Designing an antibody against an archaeal ArsR-type protein

The binder covers a helical surface rich in arginine, together with neighboring loops and short strands, on an archaeal HTH arsR-type domain-containing protein. It is an antibody Fv, numbered sequentially along each chain.

Target sequence: MEELNLLERHLKILKLLEREGSMGIMRISQITEIPPHRVRYSLRVLETEGMITATPEGAKIIGNLNEFYKNLKEKIEETSVRLEEIKKLLDSSK

Starting design: VH: EVQLVQSGAEVKKPGASVKVSCKASGYTSTEYFIYWVRQAPGQGLEWIGEIFYLYGGTNFNEKFKSRATLTVDTSTSTAYLELSSLRSEDTAVYYCARDEEEYYWGQGTLVTVSS VL: DIQMTQSPSSLSASVGDRVTITCKASQNIWDDLAWFQQKPGKAPKGLIYSASSLQSGVPSRFSGSGSGTDFTLTISSLQPEDFATYYCQQDYGAKRTFGQGTKVEIK

Structure prediction before any mutation:
Amino acid sequence: MEELNLLERHLKILKLLEREGSMGIMRISQITEIPPHRVRYSLRVLETEGMITATPEGAKIIGNLNEFYKNLKEKIEETSVRLEEIKKLLDSSK
Amino acid sequence: EVQLVQSGAEVKKPGASVKVSCKASGYTSTEYFIYWVRQAPGQGLEWIGEIFYLYGGTNFNEKFKSRATLTVDTSTSTAYLELSSLRSEDTAVYYCARDEEEYYWGQGTLVTVSS
Amino acid sequence: DIQMTQSPSSLSASVGDRVTITCKASQNIWDDLAWFQQKPGKAPKGLIYSASSLQSGVPSRFSGSGSGTDFTLTISSLQPEDFATYYCQQDYGAKRTFGQGTKVEIK
């Protein structure tokens, strides 16, 4: 659950930066309605992963978005398959 | 209440390693950093590096990157700093700090490096 | 690396004085600045996060202001327990950095 919430937040932030360009924490927070300290956490994770960098103009995308989105889609699909398997176990009489 | 409790003082010889622990309690969020700072006698604060609690990623001050290792044991909520190839100038109080929104600090661990 | 410069390096003040300490960043760090207090022999204590937000349990005589490159910590009426060294820290860049500290001494 926390992992999915974090992935969703990262995706929201990356989509916003892709659309609008470099942006500071408070502006990202205003637009996404994510608390500033959560935005800061996510930006530092994304910077550690090489997706963004901190510049005087704000957080800037420097990573390969297509590769990031591809890897995220794969993780989502794997999780979805796992969840369906768990649901089948729950519905099983035996 | 958020608390960070560090391991006790250490006395080491040059060339040895030290491992300082930082046990966190009193919180429910997993979205935080544990970062490490040292303070040599009479000096200011020097950032060593940070580790993301569950994510496990790290960022380092380049000065320490080749000698410092940061780890977290999530089963005990304990972070560790290991510093190798110790020199006399590594004598300092070592602090862990937690950063989420508000800042909380451990009590400090004195590491003395002398022959 | 983002350098943080505090002014002054030390100051002398009397109980009841208004004290201001400044911190200047070498580049725009937006609001990503914290202030800490450290008494001799003690660990640092958080005062201000996000440039202007007062940490829980910190007296209201402490306030932070500024954004971008220029930041100020203000103690509106200095108390005996406020004699300490104060540090700013930025965590906007990947590497966190501290100011060199400002020692507040009794006059």

All structures and binding effects here come from computation, not measurement.

At the start, acidic antibody residues face target R9, R38, R40 and R44, while heavy-chain aromatic rings cover target Y41, V45 and T48. The light chain reaches the target loop from T55 to G58. Each round mutates the current lead, meaning the best design so far, and is compared with it.

1. Before I order heavy-chain F52Y + N59Y, tell me: does the pair hurt binding? Prediction: Yes, binding suffers badly. Heavy-chain F52 lies against target Y41, R44, V45 and T48, and heavy-chain N59 hydrogen-bonds to target T48. The variant cannot be placed reliably, so its contacts are unknown. Larger side chains may crowd this helix, but neither mutation can be blamed alone. The starting design stays.

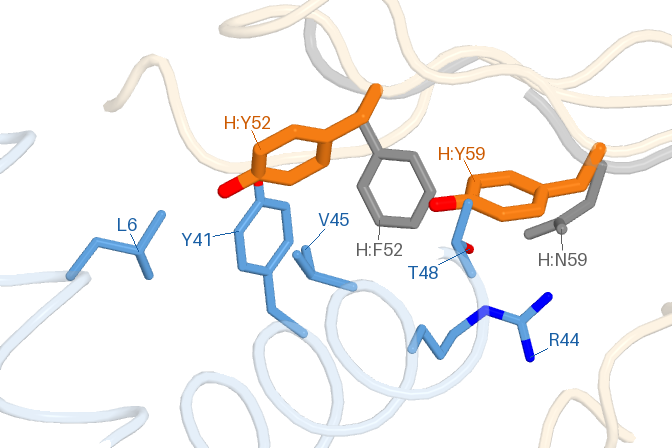
Heavy-chain F52Y + N59Y overlaid on the earlier pose, with old side chains gray, new ones orange, and target L6, Y41, R44, V45 and T48 blue. These views use one predicted model apiece and draw its polar contacts as dashes; a bond that most other predictions lack is treated as absent in the text.

2. Is binding lower or higher after heavy-chain E50D? Prediction: Neither; it is essentially the same. The shorter aspartate keeps glutamate's salt bridge to target R44, suggesting that either acid can reach. Elsewhere, the light-chain A94 backbone gains a hydrogen bond to target E47, and light-chain D91 loses packing against target R40. The mutation is not kept.

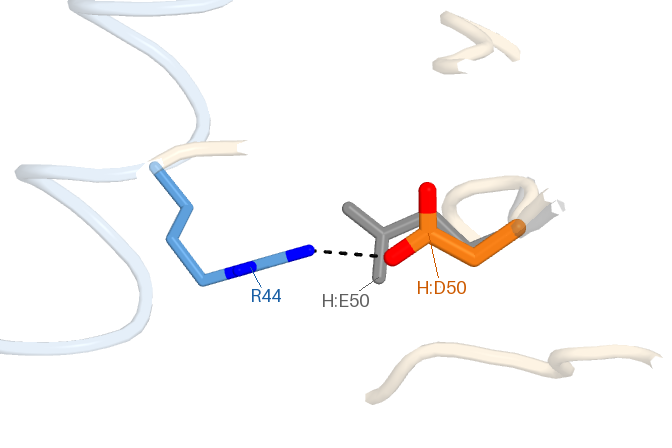
Heavy-chain E50D beside target R44.

3. True or false: light-chain Y92W outperforms the current lead in binding. Prediction: True, it does. Tyrosine rests on target A54, T55 and G58, hydrogen-bonding to the backbone of the latter two. Tryptophan gives up the G58 bond but keeps the rest and also reaches target I25 and A59. Its broader ring probably helps by burying more of this nonpolar patch, although light-chain D91 loses packing against target R40. The variant becomes the current lead.

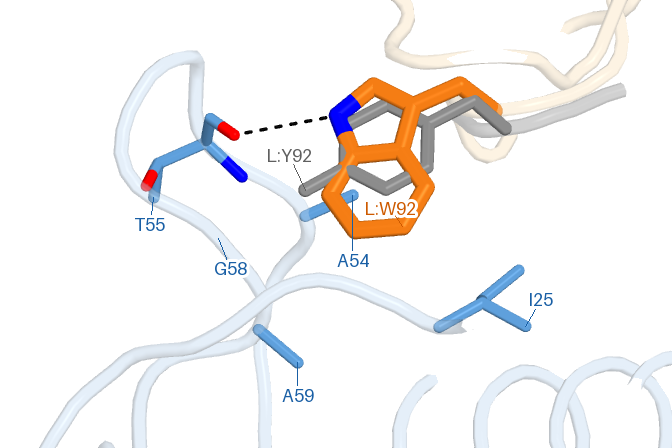
Light-chain Y92W among target I25, A54, T55, G58 and A59.

4. Is binding better after heavy-chain G57S, or not? Prediction: It is not; it is worse. Glycine only grazes target T48, whereas serine presses against it. Although some packing appears elsewhere, heavy-chain F52 loses contact with target R44 and T48, and heavy-chain E31 with target Y41. Even a small side chain here may displace useful neighbors. The lead keeps glycine.

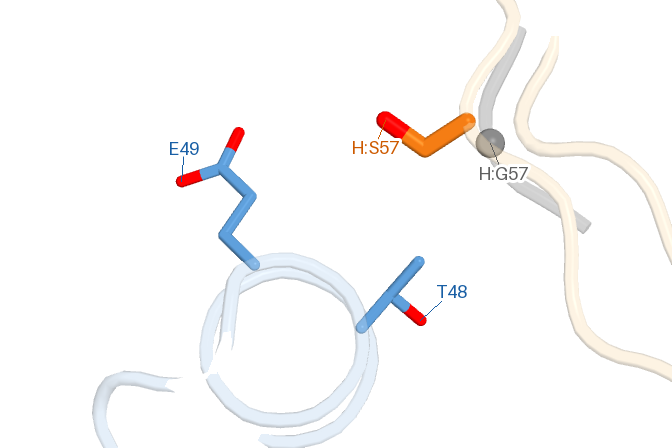
Heavy-chain G57S near target T48 and E49.

5. Suppose heavy-chain Y32M + light-chain W92S are introduced. What happens to binding? Prediction: It probably weakens sharply. Heavy-chain position 32 hardly meets target Y41 with either side chain. Light-chain S92, however, loses tryptophan's broad packing and its bond to the target T55 backbone, and merely brushes target A54. The uncovered patch is the likelier cause, though the mutations are not tested separately. Both are dropped.

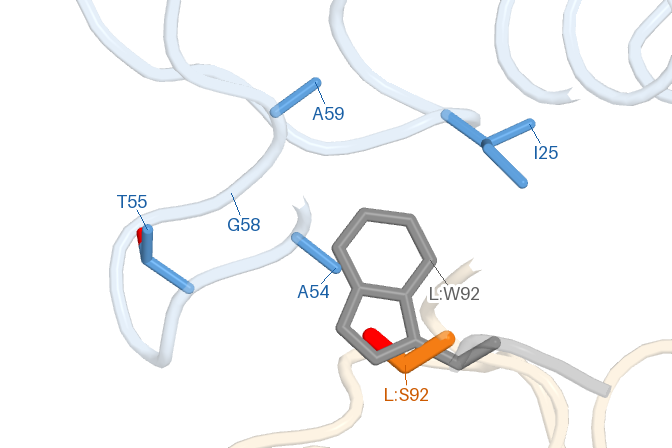
Light-chain W92S with target I25, A54, T55, G58 and A59.

6. I'm curious: does heavy-chain G57N + light-chain W92Y hold the target more firmly than the current lead? Prediction: No, less firmly. Heavy-chain N57 gains a hydrogen bond to target T48, but heavy-chain N59 loses its own, and heavy-chain Y55 lets go of target E49. Light-chain Y92 bonds to the backbone of target T55, G58 and A59, yet lacks tryptophan's packing against I25 and A59. Rounds 3 and 4 suggest that both mutations could contribute, and neither is kept.

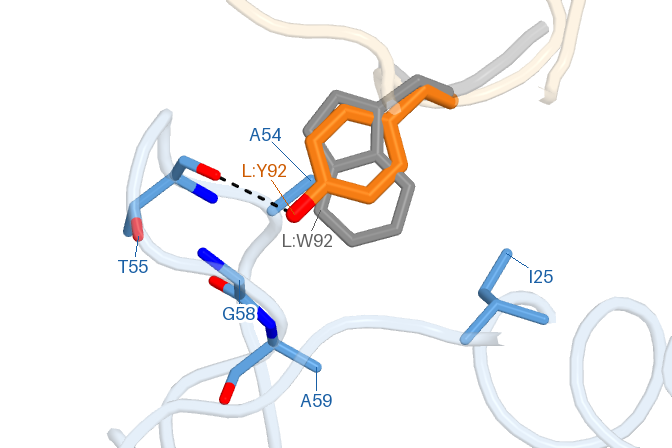
Light-chain W92Y with target I25, A54, T55, G58 and A59.

7. Before light-chain N28V goes on the order sheet, does it hurt binding? Prediction: No, it is essentially neutral. Asparagine touches target P56 and hydrogen-bonds to its backbone, while valine keeps only the packing. That bond seems to add little, perhaps because water can replace it. The current lead stands.

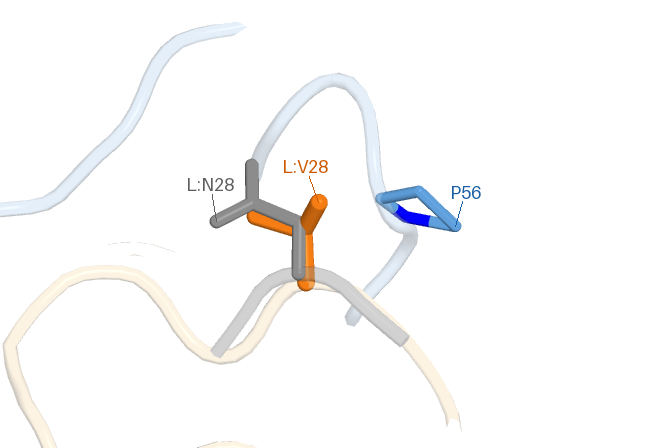
Light-chain N28V beside target P56.

8. Is binding lower or higher after heavy-chain E31K? Prediction: Much lower. Glutamate forms salt bridges with target R9 and R38 and lies against target R38 and Y41. No dependable bound structure emerges for lysine, but reversing the charge beside these arginines plausibly turns attraction into repulsion. Glutamate stays.

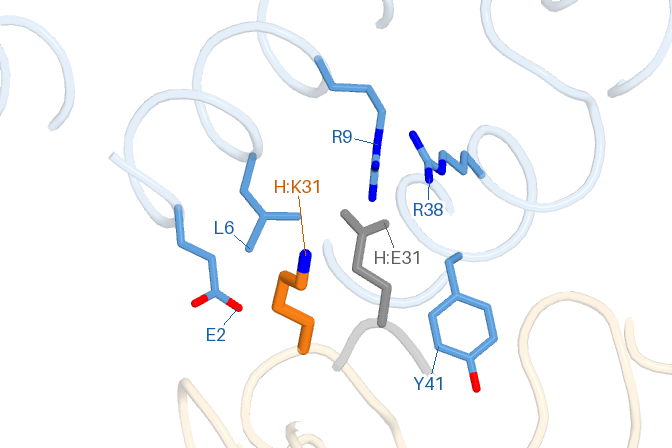
Heavy-chain E31K with target E2, L6, R9, R38 and Y41.

9. True or false: light-chain W30F binds the target better than the current lead. Prediction: True, it binds better. Phenylalanine keeps tryptophan's contacts with target G24, E57 and G58 and adds P56, while light-chain W92 loses packing against target T55. The smaller ring may sit more snugly against the loop. This mutation joins light-chain Y92W in the current lead.

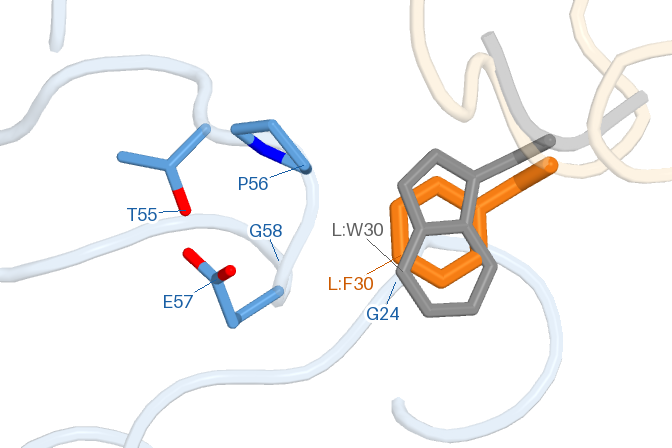
Light-chain W30F with target G24 and the loop from T55 to G58.

10. Is binding better after heavy-chain N59Y + light-chain N28I, or not? Prediction: No, it is far worse. In the lead, these asparagines hydrogen-bond to target T48 and the target P56 backbone, respectively. The variant's placement is too uncertain to reveal new contacts. Since light-chain position 28 accepts valine, and heavy-chain N59Y also appears in round 1, suspicion falls on the bulky tyrosine, without proof. Neither mutation is carried forward.

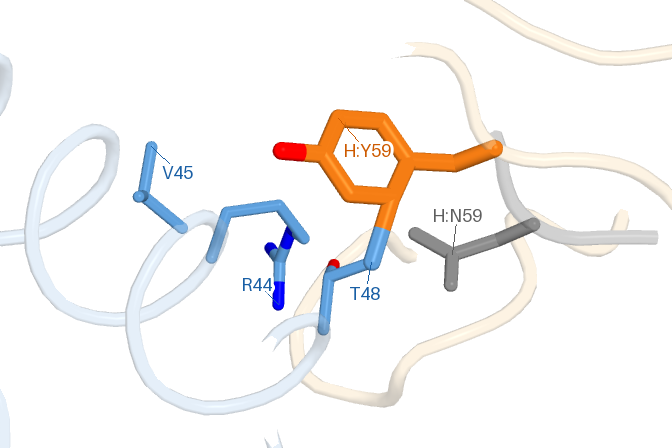
Heavy-chain N59Y near target R44, V45 and T48.

11. Suppose heavy-chain E50S is introduced. What happens to binding? Prediction: Probably little change at all. Serine loses the salt bridge to target R44 and makes no lasting target contact. Heavy-chain D99 and light-chain D91 pair with that arginine instead, the former giving up its bridge to target R40. Neighboring acids appear able to compensate. The current lead is unchanged.

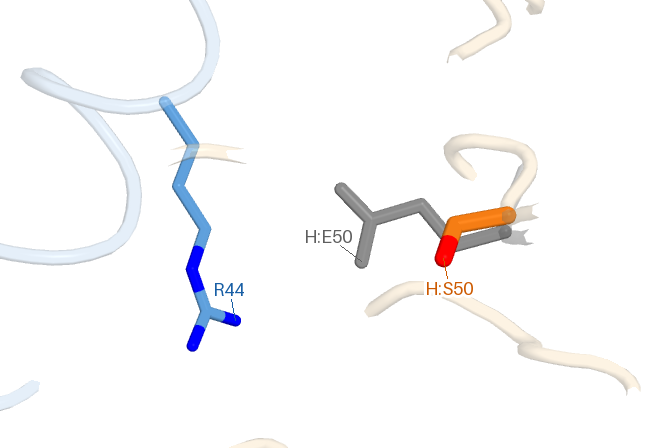
Heavy-chain E50S beside target R44.

12. I would welcome your view: does light-chain G93Y + A94I leave the target more firmly bound? Prediction: Yes, more firmly. Both positions keep their backbone hydrogen bonds to target R44. The tyrosine adds packing against target A54 and T55, and the isoleucine against target E47. Target R40 also trades a salt bridge with light-chain D32 for one with light-chain D91, and gains a hydrogen bond with heavy-chain Y103. Filling spare room probably helps, though the credit belongs to the pair. Both enter the current lead.

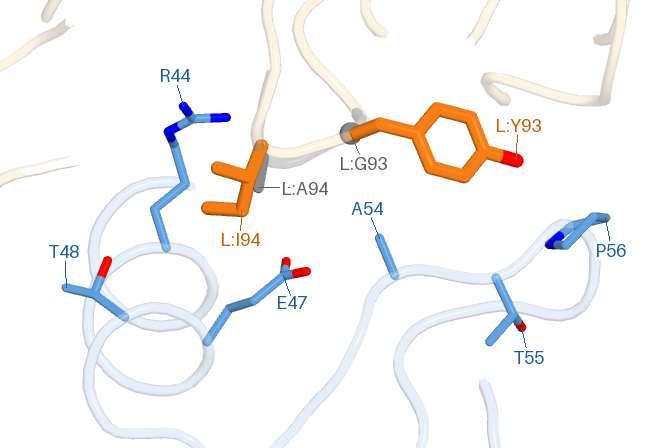
Light-chain G93Y + A94I with target R44, E47, T48, A54, T55 and P56.

13. Before I order heavy-chain E100D, does it harm binding? Prediction: No, it is about neutral. The shorter acid loses the salt bridge to target R38 while keeping its backbone hydrogen bond to target R40. Heavy-chain E31 also pairs with target R38, which may soften the loss. The lead retains glutamate.

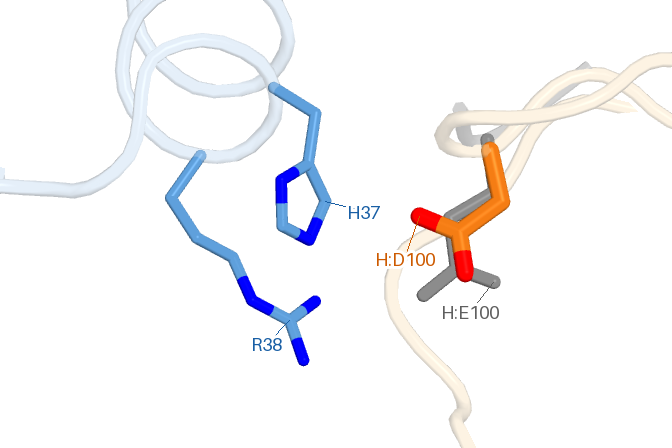
Heavy-chain E100D near target H37 and R38.

14. Is binding lower or higher after heavy-chain Y32F + E100D? Prediction: Neither; it stays much the same. Either ring only skims target Y41. This time the aspartate keeps both the bridge to target R38 and the backbone bond to target R40, and the heavy-chain E31 backbone gains a bond to target R38. Set beside round 13, this suggests that the aspartate's bridge matters little. The pair is not adopted.

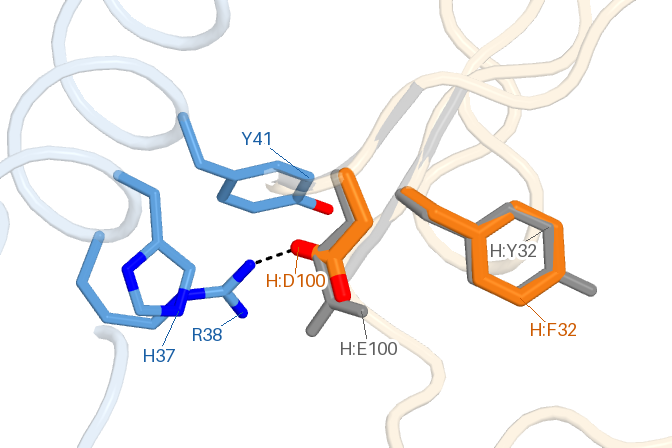
Heavy-chain Y32F + E100D with target H37, R38 and Y41.

15. True or false: heavy-chain T30I outperforms the current lead in binding. Prediction: False, the two tie. Isoleucine settles against target E2, which threonine scarcely reaches in the lead, and light-chain I94 gains packing against target R44. Meanwhile, heavy-chain Y103 and light-chain Y93 lose hydrogen bonds to target R40 and R44, respectively, and light-chain D91 loses packing against target R40. Gains and losses may cancel. The mutation is not kept.

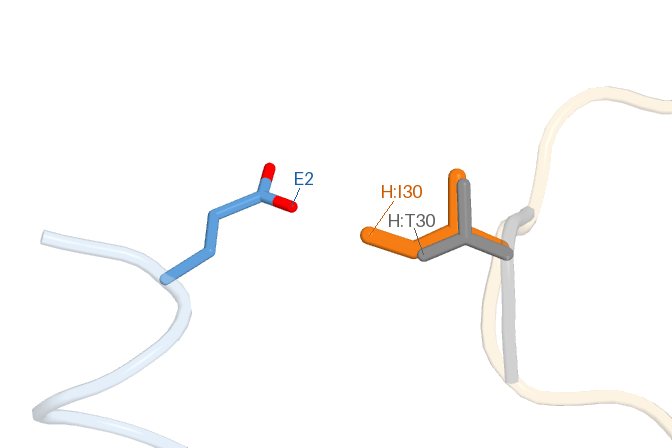
Heavy-chain T30I beside target E2.

The best design overall comes from round 12. It carries light-chain W30F + Y92W + G93Y + A94I with the original heavy chain. Its interface is modelled with confidence, and it is predicted to bind far better than the start.

Final design: VH: EVQLVQSGAEVKKPGASVKVSCKASGYTSTEYFIYWVRQAPGQGLEWIGEIFYLYGGTNFNEKFKSRATLTVDTSTSTAYLELSSLRSEDTAVYYCARDEEEYYWGQGTLVTVSS VL: DIQMTQSPSSLSASVGDRVTITCKASQNIFDDLAWFQQKPGKAPKGLIYSASSLQSGVPSRFSGSGSGTDFTLTISSLQPEDFATYYCQQDWYIKRTFGQGTKVEIK

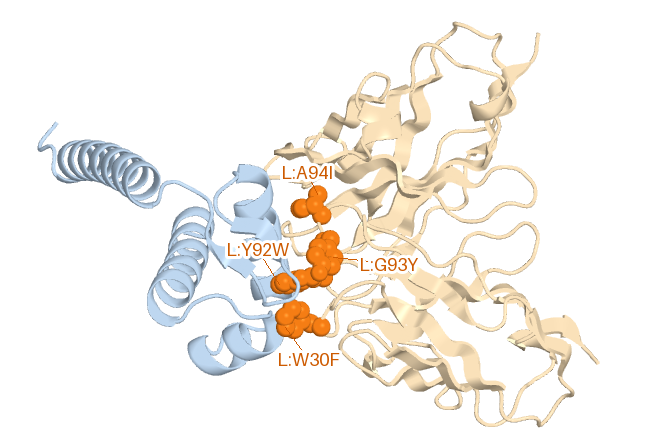
The final complex, with the target pale blue, the antibody pale orange, and side chains that differ from the start as orange spheres.

For this target, the predictions favor well-fitted hydrophobic side chains on the light chain: tryptophan at 92 over target I25, A54 and A59, phenylalanine at 30 against the target P56 loop, and tyrosine with isoleucine at 93 and 94. Fit appears to count more than size, since a larger ring is preferred at light-chain 92 and a smaller one at light-chain 30.

Along the helices, the predictions favor acids facing the target's arginines, especially heavy-chain E31 against target R9 and R38. Heavy-chain D99 and light-chain D91 pair with target R40 but are untested, while the salt bridges from heavy-chain 50 and 100 seem individually dispensable. Around target T48, the favored arrangement keeps heavy-chain F52, Y55, G57 and N59.

The predictions argue against a positive charge at heavy-chain 31 or a side chain at heavy-chain 57. Paired mutations also caution against a small residue at light-chain 92 or a bulky ring at heavy-chain 59. A new contact alone is no reason to expect stronger binding, because its neighbors may lose theirs.